The target is a cupin domain-containing protein: MQAFGDYTVVSHHEFPECSLRVLRLEPGQEVAPHYHAHCAQSYLALDGSVEVRVGEVRTVLAPGQAQRVPTGQVHGIRPVGGPATVLSVSVPPLRADDHFPIGAATGEVVSRE

Our starting antibody Fv, with VH and VL each numbered sequentially, is: VH: EVQLVESGGGLVQPGGSLRLSCAASGFTVSKTPIHWVRQAPGKGLEWVASIFSAVGLTYYADSVKGRFTISADTSKNTAYLQMNSLRAEDTAVYYCARVGIYWDSDTYIRRDYWGQGTLVTVSS VL: DIQMTQSPSSLSASVGDRVTITCRASQSVQSALAWYQQKPGKAPKLLIYSASTLQSGVPSRFSGSRSGTDFTLTISSLQPEDFATYYCQQSWEQKYTFGQGTKVEIK

Computed backbone of the complex, before any changes:
């Protein structure tokens, strides 16, 4: 099981207040379950549809729709019905060391060895 | 099997200190959040504190912020609640808890794990 | 912070009655709402999570529903073992707040 999933970061923009990422997901790709301890995120579907899971909540986003991810909540993303493009907004900016993948069977942080 | 066992409760005078322990087995304290929840006699449940040990991040209820410190010791697989400047209103049974979210393909499962609680009495 | 308001504070009912308990969140918690049952001297027991998903081993007479920020726990036919205090709890954002509780007593 991949710790981060398989997807394309189309772009990344860093500002003092937030970071923006544009992600592309082909069928069979995903943003694997993980959480962030220092930021909250929002995902907005730009093209295609995505299923966003946030803790115990599951939501399908059509283009233009958004889903908030509170700080510390485990979340993941999968495309639905075809490829998709999503905007990820992190407030405050996403730090490189603030990504904690979760083992699906254990519910525990996966070590990065 | 997941277990949580609280200890360290007892009688203490106002202004005093106690340290509660939450000994964990069946999971790794450093890899999952741990929560403390208390219940004053005859009252409802109140969340007190949480620790995300993987990042050393802690959260506190306003009623205890500045007086209580949550921590974890990875080598002992134990979480702690250090309670200072205790007040009569801190009298409660203190529980530690872990909320597990387990994802498989199209299903997710939530399982709660709670200890039996440890009583803290703050009285002159 | 998200406030959870439960009603009623207590209720009296007979075995076989339909019981309804409500919980309102002060802002959206999506469907991240849990219901707990607690008996005296015991730790809380999770009944329902995700607003309506029944925990394994919980009898089917328990159900949960959501309408916006309003949540309902229903016991379709009250049994002797169901006399307890019930709490809602939001699990959406930090400071995972509980409702004040609803005590269900035998009439």
């Amino acid at each position: 099981m991949q710790a981060f999933g398989d997807y394309t970061v189309v772009s990344h923009h860093e500002f003092p207040e937030c970071s923006l990422r544009v992600l592309r997901l082909e069928p069979g790709q995903e943003v694997a379950p993980h959480y962030h301890a220092h930021c909250a995120q929002s995902y907005l579907a730009l093209d295609g549809s995505v299923e966003v899971r946030v803790g115990e909540v599951r939501t399908v986003l059509a283009p233009g729709q958004a889903q908030r991810v509170p700080t510390g909540q485990v979340h993941g993303i999968r495309p639905v019905g075809g490829p998709a493009t999503v905007l990820s907004v992190s407030v405050p900016p996403l730090r490189a060391d603030d990504h904690f993948p979760i083992g699906a069977a254990t519910g525990e942080v996966v070590s990065r060895e | 099997e997941v277990q949580l066992v609280e200890s360290g409760g007892g009688l203490v005078q106002p202004g005093g200190s106690l340290r509660l322990s939450c000994a964990a087995s069946g999971f790794t304290v450093s890899k999952t959040p741990i929560h403390w929840v208390r219940q004053a006699p005859g009252k409802g449940l109140e969340w007190v504190a949480s620790i995300f040990s993987a990042v050393g991040l802690t959260y506190y209820a306003d009623s205890v912020k500045g007086r209580f410190t949550i921590s974890a010791d990875t080598s002992k697989n134990t979480a702690y609640l250090q309670m200072n400047s205790l007040r009569a209103e801190d009298t409660a049974v203190y529980y530690c808890a872990r909320v597990g979210i387990y994802w498989d393909s199209d299903t997710y499962i939530r399982r709660d794990y709670w200890g039996q609680g440890t009583l803290v009495t703050v009285s002159s | 912070d998200i406030q959870m308001t439960q009603s009623p504070s207590s209720l009296s009912a007979s075995v076989g009655d339909r019981v309804t308990i409500t919980c309102r969140a002060s802002q959206s918690v999506q469907s991240a709402l849990a219901w707990y049952q607690q008996k005296p001297g015991k730790a809380p027991k999770l009944l329902i999570y995700s607003a309506s998903t029944l925990q394994s081993g919980v009898p089917s007479r328990f159900s949960g529903s959501r309408s916006g920020t309003d949540f309902t726990l229903t016991i379709s036919s009250l049994q002797p073992e169901d006399f307890a205090t019930y709490y809602c709890q939001q699990s959406w954002e930090q400071k995972y707040t509980f409702g004040q509780g609803t005590k269900v007593e035998i009439k």

Every structure and effect on binding here is a computed guess, presumably a reasonable one, rather than a measurement.

## Round 1

We begin with VH W103Q and VL S50N, which render the binder far less sticky in the prediction. Beforehand, the tryptophan lies against target P33, R53, V74 and H75, while the serine hydrogen-bonds to target E56. Afterward, the binder cannot be placed reliably. Losing the broad aromatic ring is a plausible cause, but either mutation could be responsible. We keep the starting design.

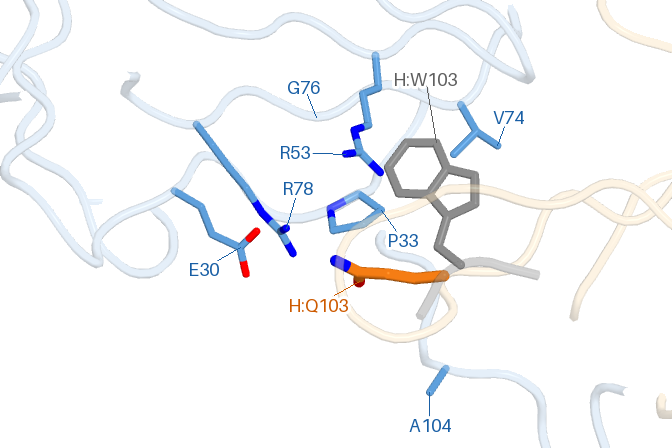
VH W103Q near target P33, R53 and V74, with the old side chain gray, the new one orange and target residues blue. Only one of the repeated predictions is pictured each time, with dashes for its possible hydrogen bonds; only those that persist from model to model count as bonds in the text.

## Round 2

Relative to the best design so far, VH F27W with VL S31R is predicted to bind far worse. The original residues only graze the target, VH F27 at E108 and VL S31 at E56 and V57. Both replacements are bulkier, but without a trustworthy structure, the contacts cannot explain the drop. Neither stays.

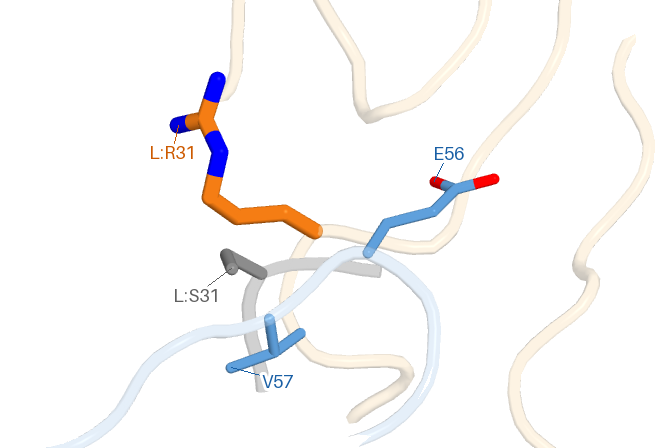
VL S31R beside target E56 and V57.

## Round 3

With VH A54V and VL W92Y, the modelled binder grips the target better. The valine, in CDR-H2, offers more hydrophobic surface to the same neighbour, target V109. The tyrosine, in CDR-L3, keeps target P70 and Q73 but gives up packing against target V54, V57 and R68. Elsewhere, VH F52 also reaches target V109. We cannot divide the credit, and both mutations go forward.

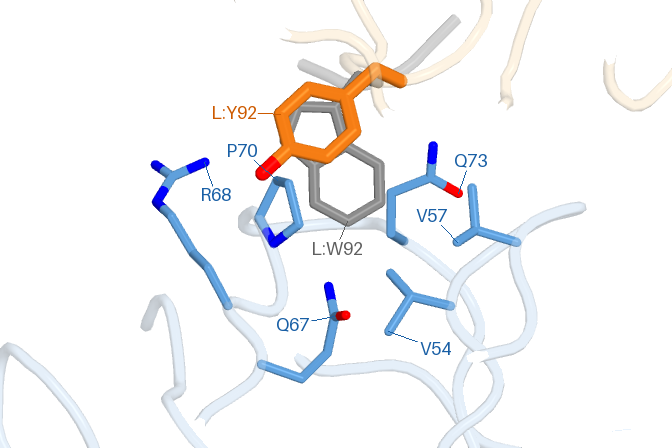
VL W92Y among target V54, V57, R68, P70 and Q73.

## Round 4

VH F52L with VH G100S is worth a look, because it improves predicted binding. Leucine rests against target Y35 and V109, just as phenylalanine does, and VH position 100 makes no lasting contact either way. Perhaps serine steadies CDR-H3, being less flexible than glycine, but the contacts do not explain the gain. We keep both.

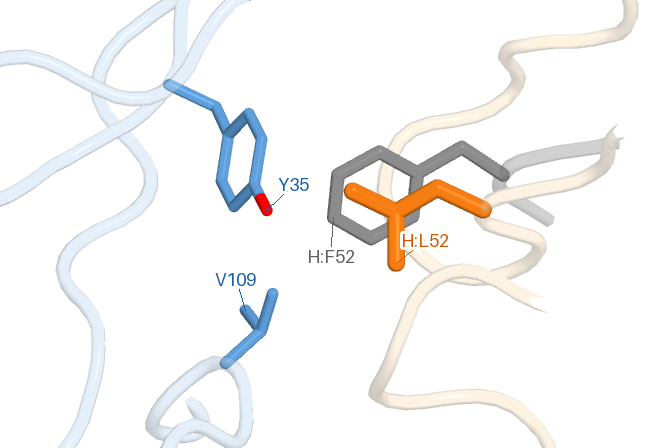
VH F52L with target Y35 and V109.

## Round 5

Now VH K31P, R98N and W103Q leave the binder far less sticky in the prediction. Before the change, VH K31 touches target E108, V109 and S111, VH R98 hydrogen-bonds to the backbone of target T106, and VH W103 covers target P33, R53 and G76. No dependable arrangement emerges afterward. Proline cannot donate a backbone hydrogen bond, asparagine has less reach, and glutamine lacks a ring, so all three are suspects. We drop them.

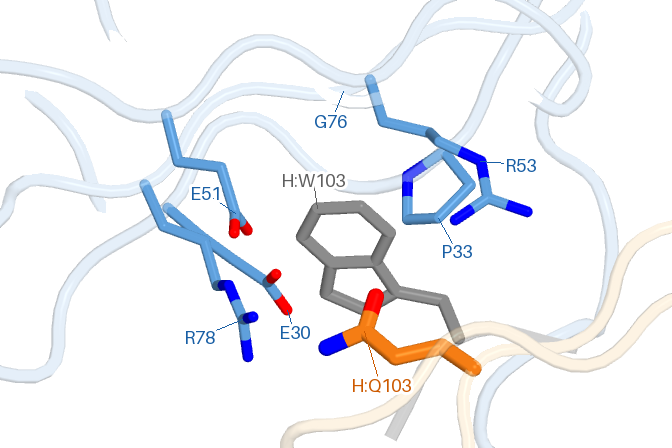
VH W103Q near target P33, R53 and G76.

## Round 6

Compared with the best design so far, VH S105I with VH Y108F is expected to bind worse. Isoleucine keeps a main-chain hydrogen bond to target R78 and adds one to target R53. Phenylalanine lies along target R53 and E56 to R58, but lacks the hydroxyl that bonds to the backbone of target G55. This charged patch may prefer polar partners. Both mutations are set aside.

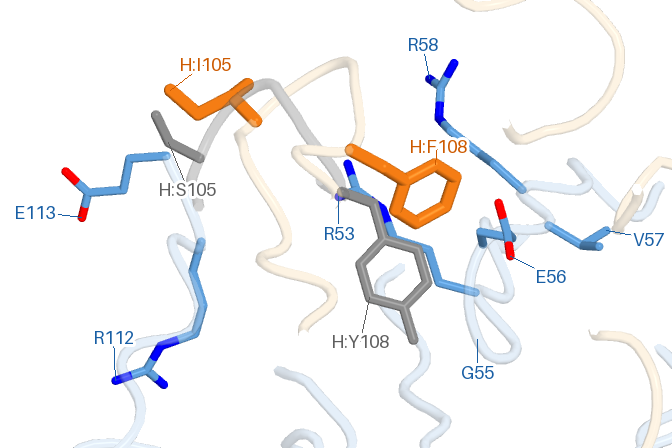
VH Y108F and S105I near target R53 and G55 to R58, with the old binder laid onto the new pose.

## Round 7

With VH V55P, VL Q94F and VL K95P, the computed grip is far worse. VH position 55 loses its packing against target A37 and F100, and nearby VH L52 and V54 let go of target V109, suggesting that proline distorts CDR-H2. VL position 94 loses its faint touch on target T71 to Q73, while VL position 95 has no stable contact before or after. We keep none of them.

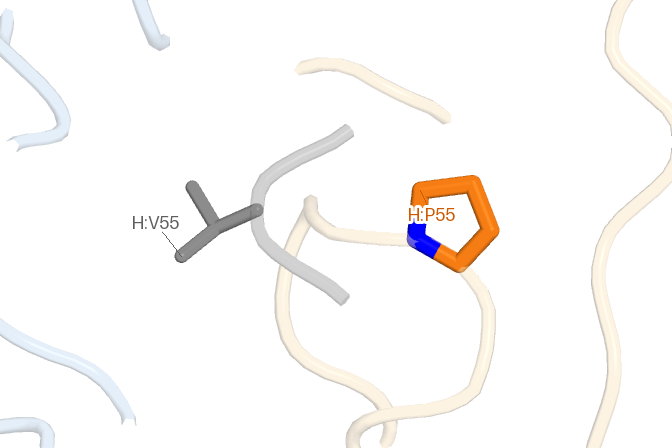
VH V55P, with the old binder laid onto the new pose.

## Round 8

VH L57Y with VH D106Q deserves a look, because it impairs predicted binding. Leucine contacts target A37 and G72, whereas tyrosine contacts target A37 and H38 and hydrogen-bonds to target R95. Meanwhile, VH L52 and V54 again lose target V109, so the larger ring may displace the loop. VH D106Q also removes a negative charge near target R53 and R78, which could matter despite little direct contact. Neither goes forward.

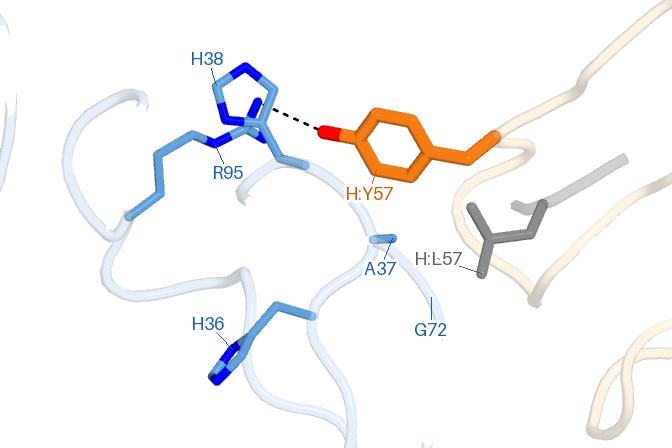
VH L57Y beside target A37, H38, G72 and R95.

## Round 9

Next, VH Y102W and VL Q30Y make the modelled binder about as sticky as before. Tryptophan retains target T106 and G107, trading target A105 for I102 and A104. The new VL tyrosine stays against target V57 but loses glutamine's hydrogen bond to target Q67. Gains and losses may cancel, and the best design so far stands.

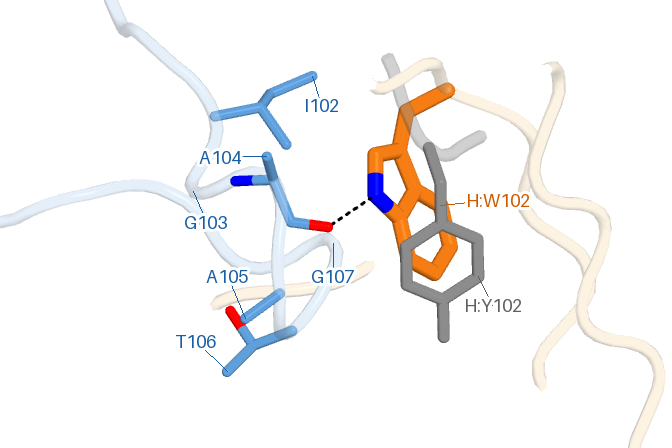
VH Y102W along target I102 to G107.

## Round 10

Against the best design so far, VH P33R with VL Q30S is predicted to bind about the same. Where proline just brushes target Y35, arginine reaches the backbone of target G72 with a hydrogen bond. The short serine gives up packing against target V57 and the bond to target Q67. This may be another even trade, and we adopt neither.

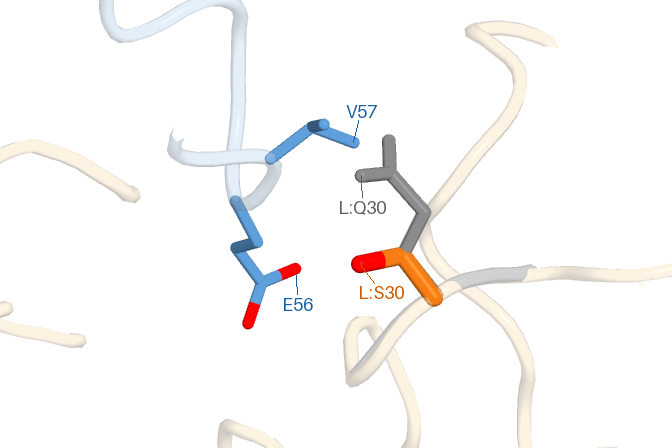
VL Q30S near target E56 and V57, with the old binder laid onto the new pose.

## Round 11

With VH L52I and VL Y92L, the binder is expected to grip less well. Isoleucine, which branches closer to the backbone, keeps target Y35 but loses target V109. VL position 92 retains its main-chain bond to target Q73 while giving up its ring and hydroxyl. Either change could account for the decline, and we leave both behind.

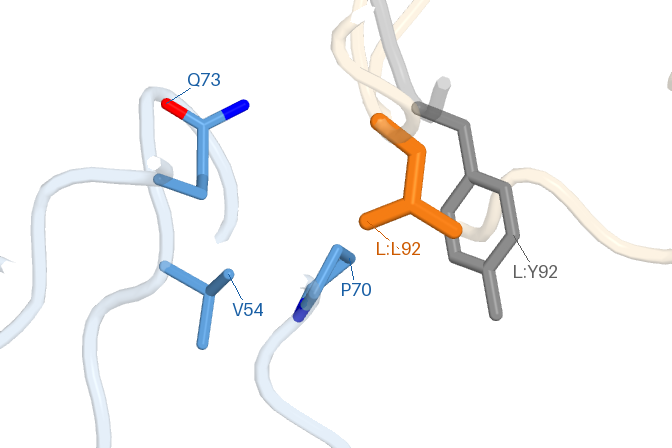
VL Y92L with target V54, P70 and Q73.

## Round 12

VH L52F with VH V54A restores two starting residues, and merits a look because it weakens predicted binding. The partners are unchanged: both positions touch target V109, and VH position 52 also touches target Y35. Leucine and valine together presumably fit that surface more snugly, though we cannot say which matters more. They stay in place.

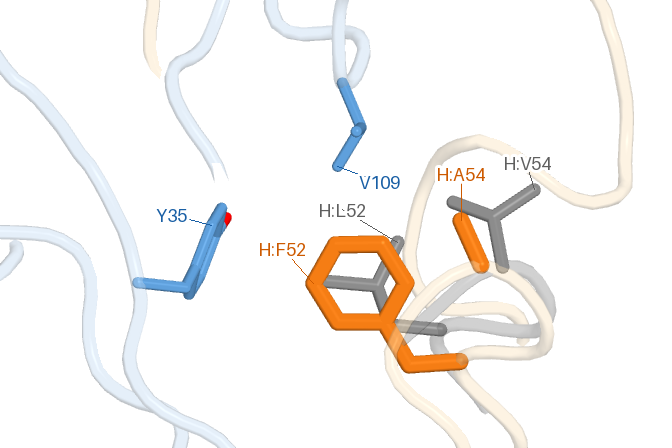
VH L52F and V54A with target Y35 and V109.

## Round 13

VL S31G, S91N and K95P render the binder stickier in the prediction. Their own contacts hardly move. Glycine still skims target V57, asparagine preserves the hydrogen bonds to target E56 and Q73, and proline, like lysine, has no steady partner. Around them, VL Y49 gains target E56 and VL Y92 gains target V54 and R68, while VL Q30 loses its bond to target Q67. The benefit may therefore come through loop shape. All three go forward.

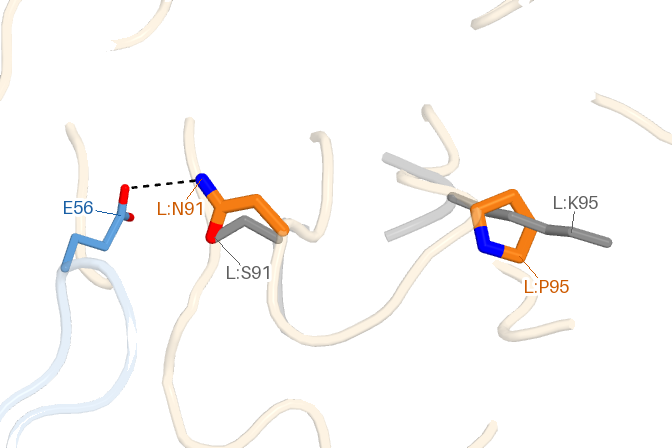
VL S91N and K95P with target E56.

## Round 14

Relative to the best design so far, VH L57S, I101L and S105M together are predicted to bind far worse. Serine retains only a light touch on target A37, losing target G72. VH position 101 swaps packing against target G55 and E56 for a backbone bond to target T106. Methionine spreads over target R53 and G76 to R78, where serine has a main-chain bond to R78. Yet VH L52 loses target V109, so the new contacts may come at the expense of the wider fit. We discard all three.

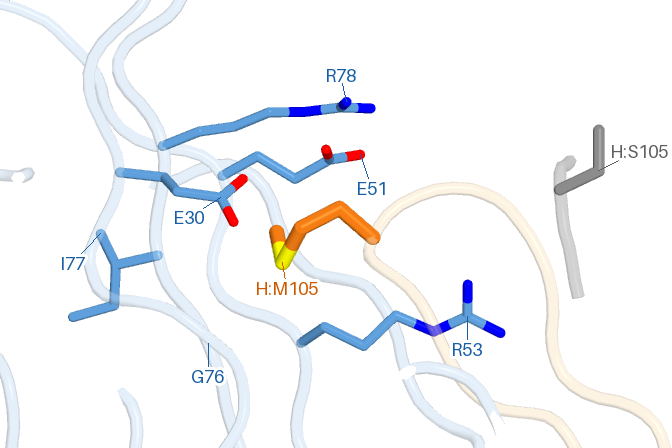
VH S105M near target R53, G76, I77 and R78, with the old binder laid onto the new pose.

## The resulting design

The overall best comes from round 13 and is predicted to bind far better than the start, with a confidently modelled interface. It carries VH F52L, A54V and G100S, plus VL S31G, S91N, W92Y and K95P.

Its sequence is: VH: EVQLVESGGGLVQPGGSLRLSCAASGFTVSKTPIHWVRQAPGKGLEWVASILSVVGLTYYADSVKGRFTISADTSKNTAYLQMNSLRAEDTAVYYCARVSIYWDSDTYIRRDYWGQGTLVTVSS VL: DIQMTQSPSSLSASVGDRVTITCRASQSVQGALAWYQQKPGKAPKLLIYSASTLQSGVPSRFSGSRSGTDFTLTISSLQPEDFATYYCQQNYEQPYTFGQGTKVEIK

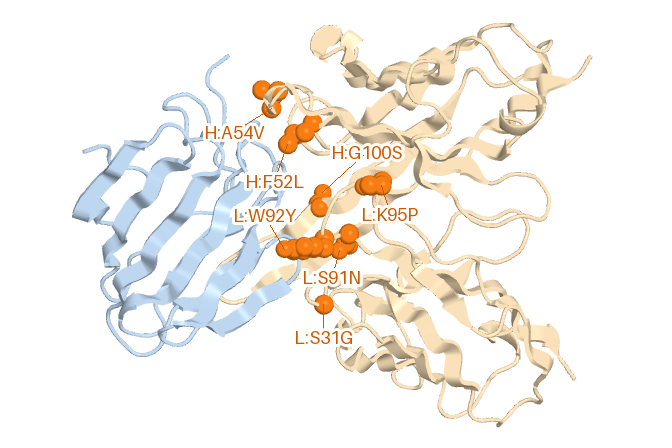
The whole final complex, with the target pale blue, the binder pale orange and side chains that differ from the start as orange spheres.

## What this target wants

So what do the predictions favor? In CDR-H2, they favor aliphatic side chains: VH L52 and V54 against target V109, and VH V55 and L57 around target A37. Every variant that loses this packing on target V109 fares worse.

In CDR-H3, they favor aromatics, with VH W103 over target P33 and R53, VH Y102 along target A105 and T106, and VH Y108 offering its hydroxyl to target E51 and R53. Small, polar VH S105 and acidic VH D106 sit by the target's arginines. Nearby, VH T28, K31 and R98 supply hydrogen bonds to the target stretch from T106 to V109.

Target E56 takes a salt bridge from VH R110 and hydrogen bonds from VL S50 and N91, while VL Y92 brings a ring to target V54 and P70.

The predictions argue against glutamine at VH 103, larger hydrophobic residues at VH 105, and proline at the contact positions VH 31 and 55. Each of these is tested only alongside other mutations, so treat them as cautions, and weigh any new contact against what the rest of the interface gives up.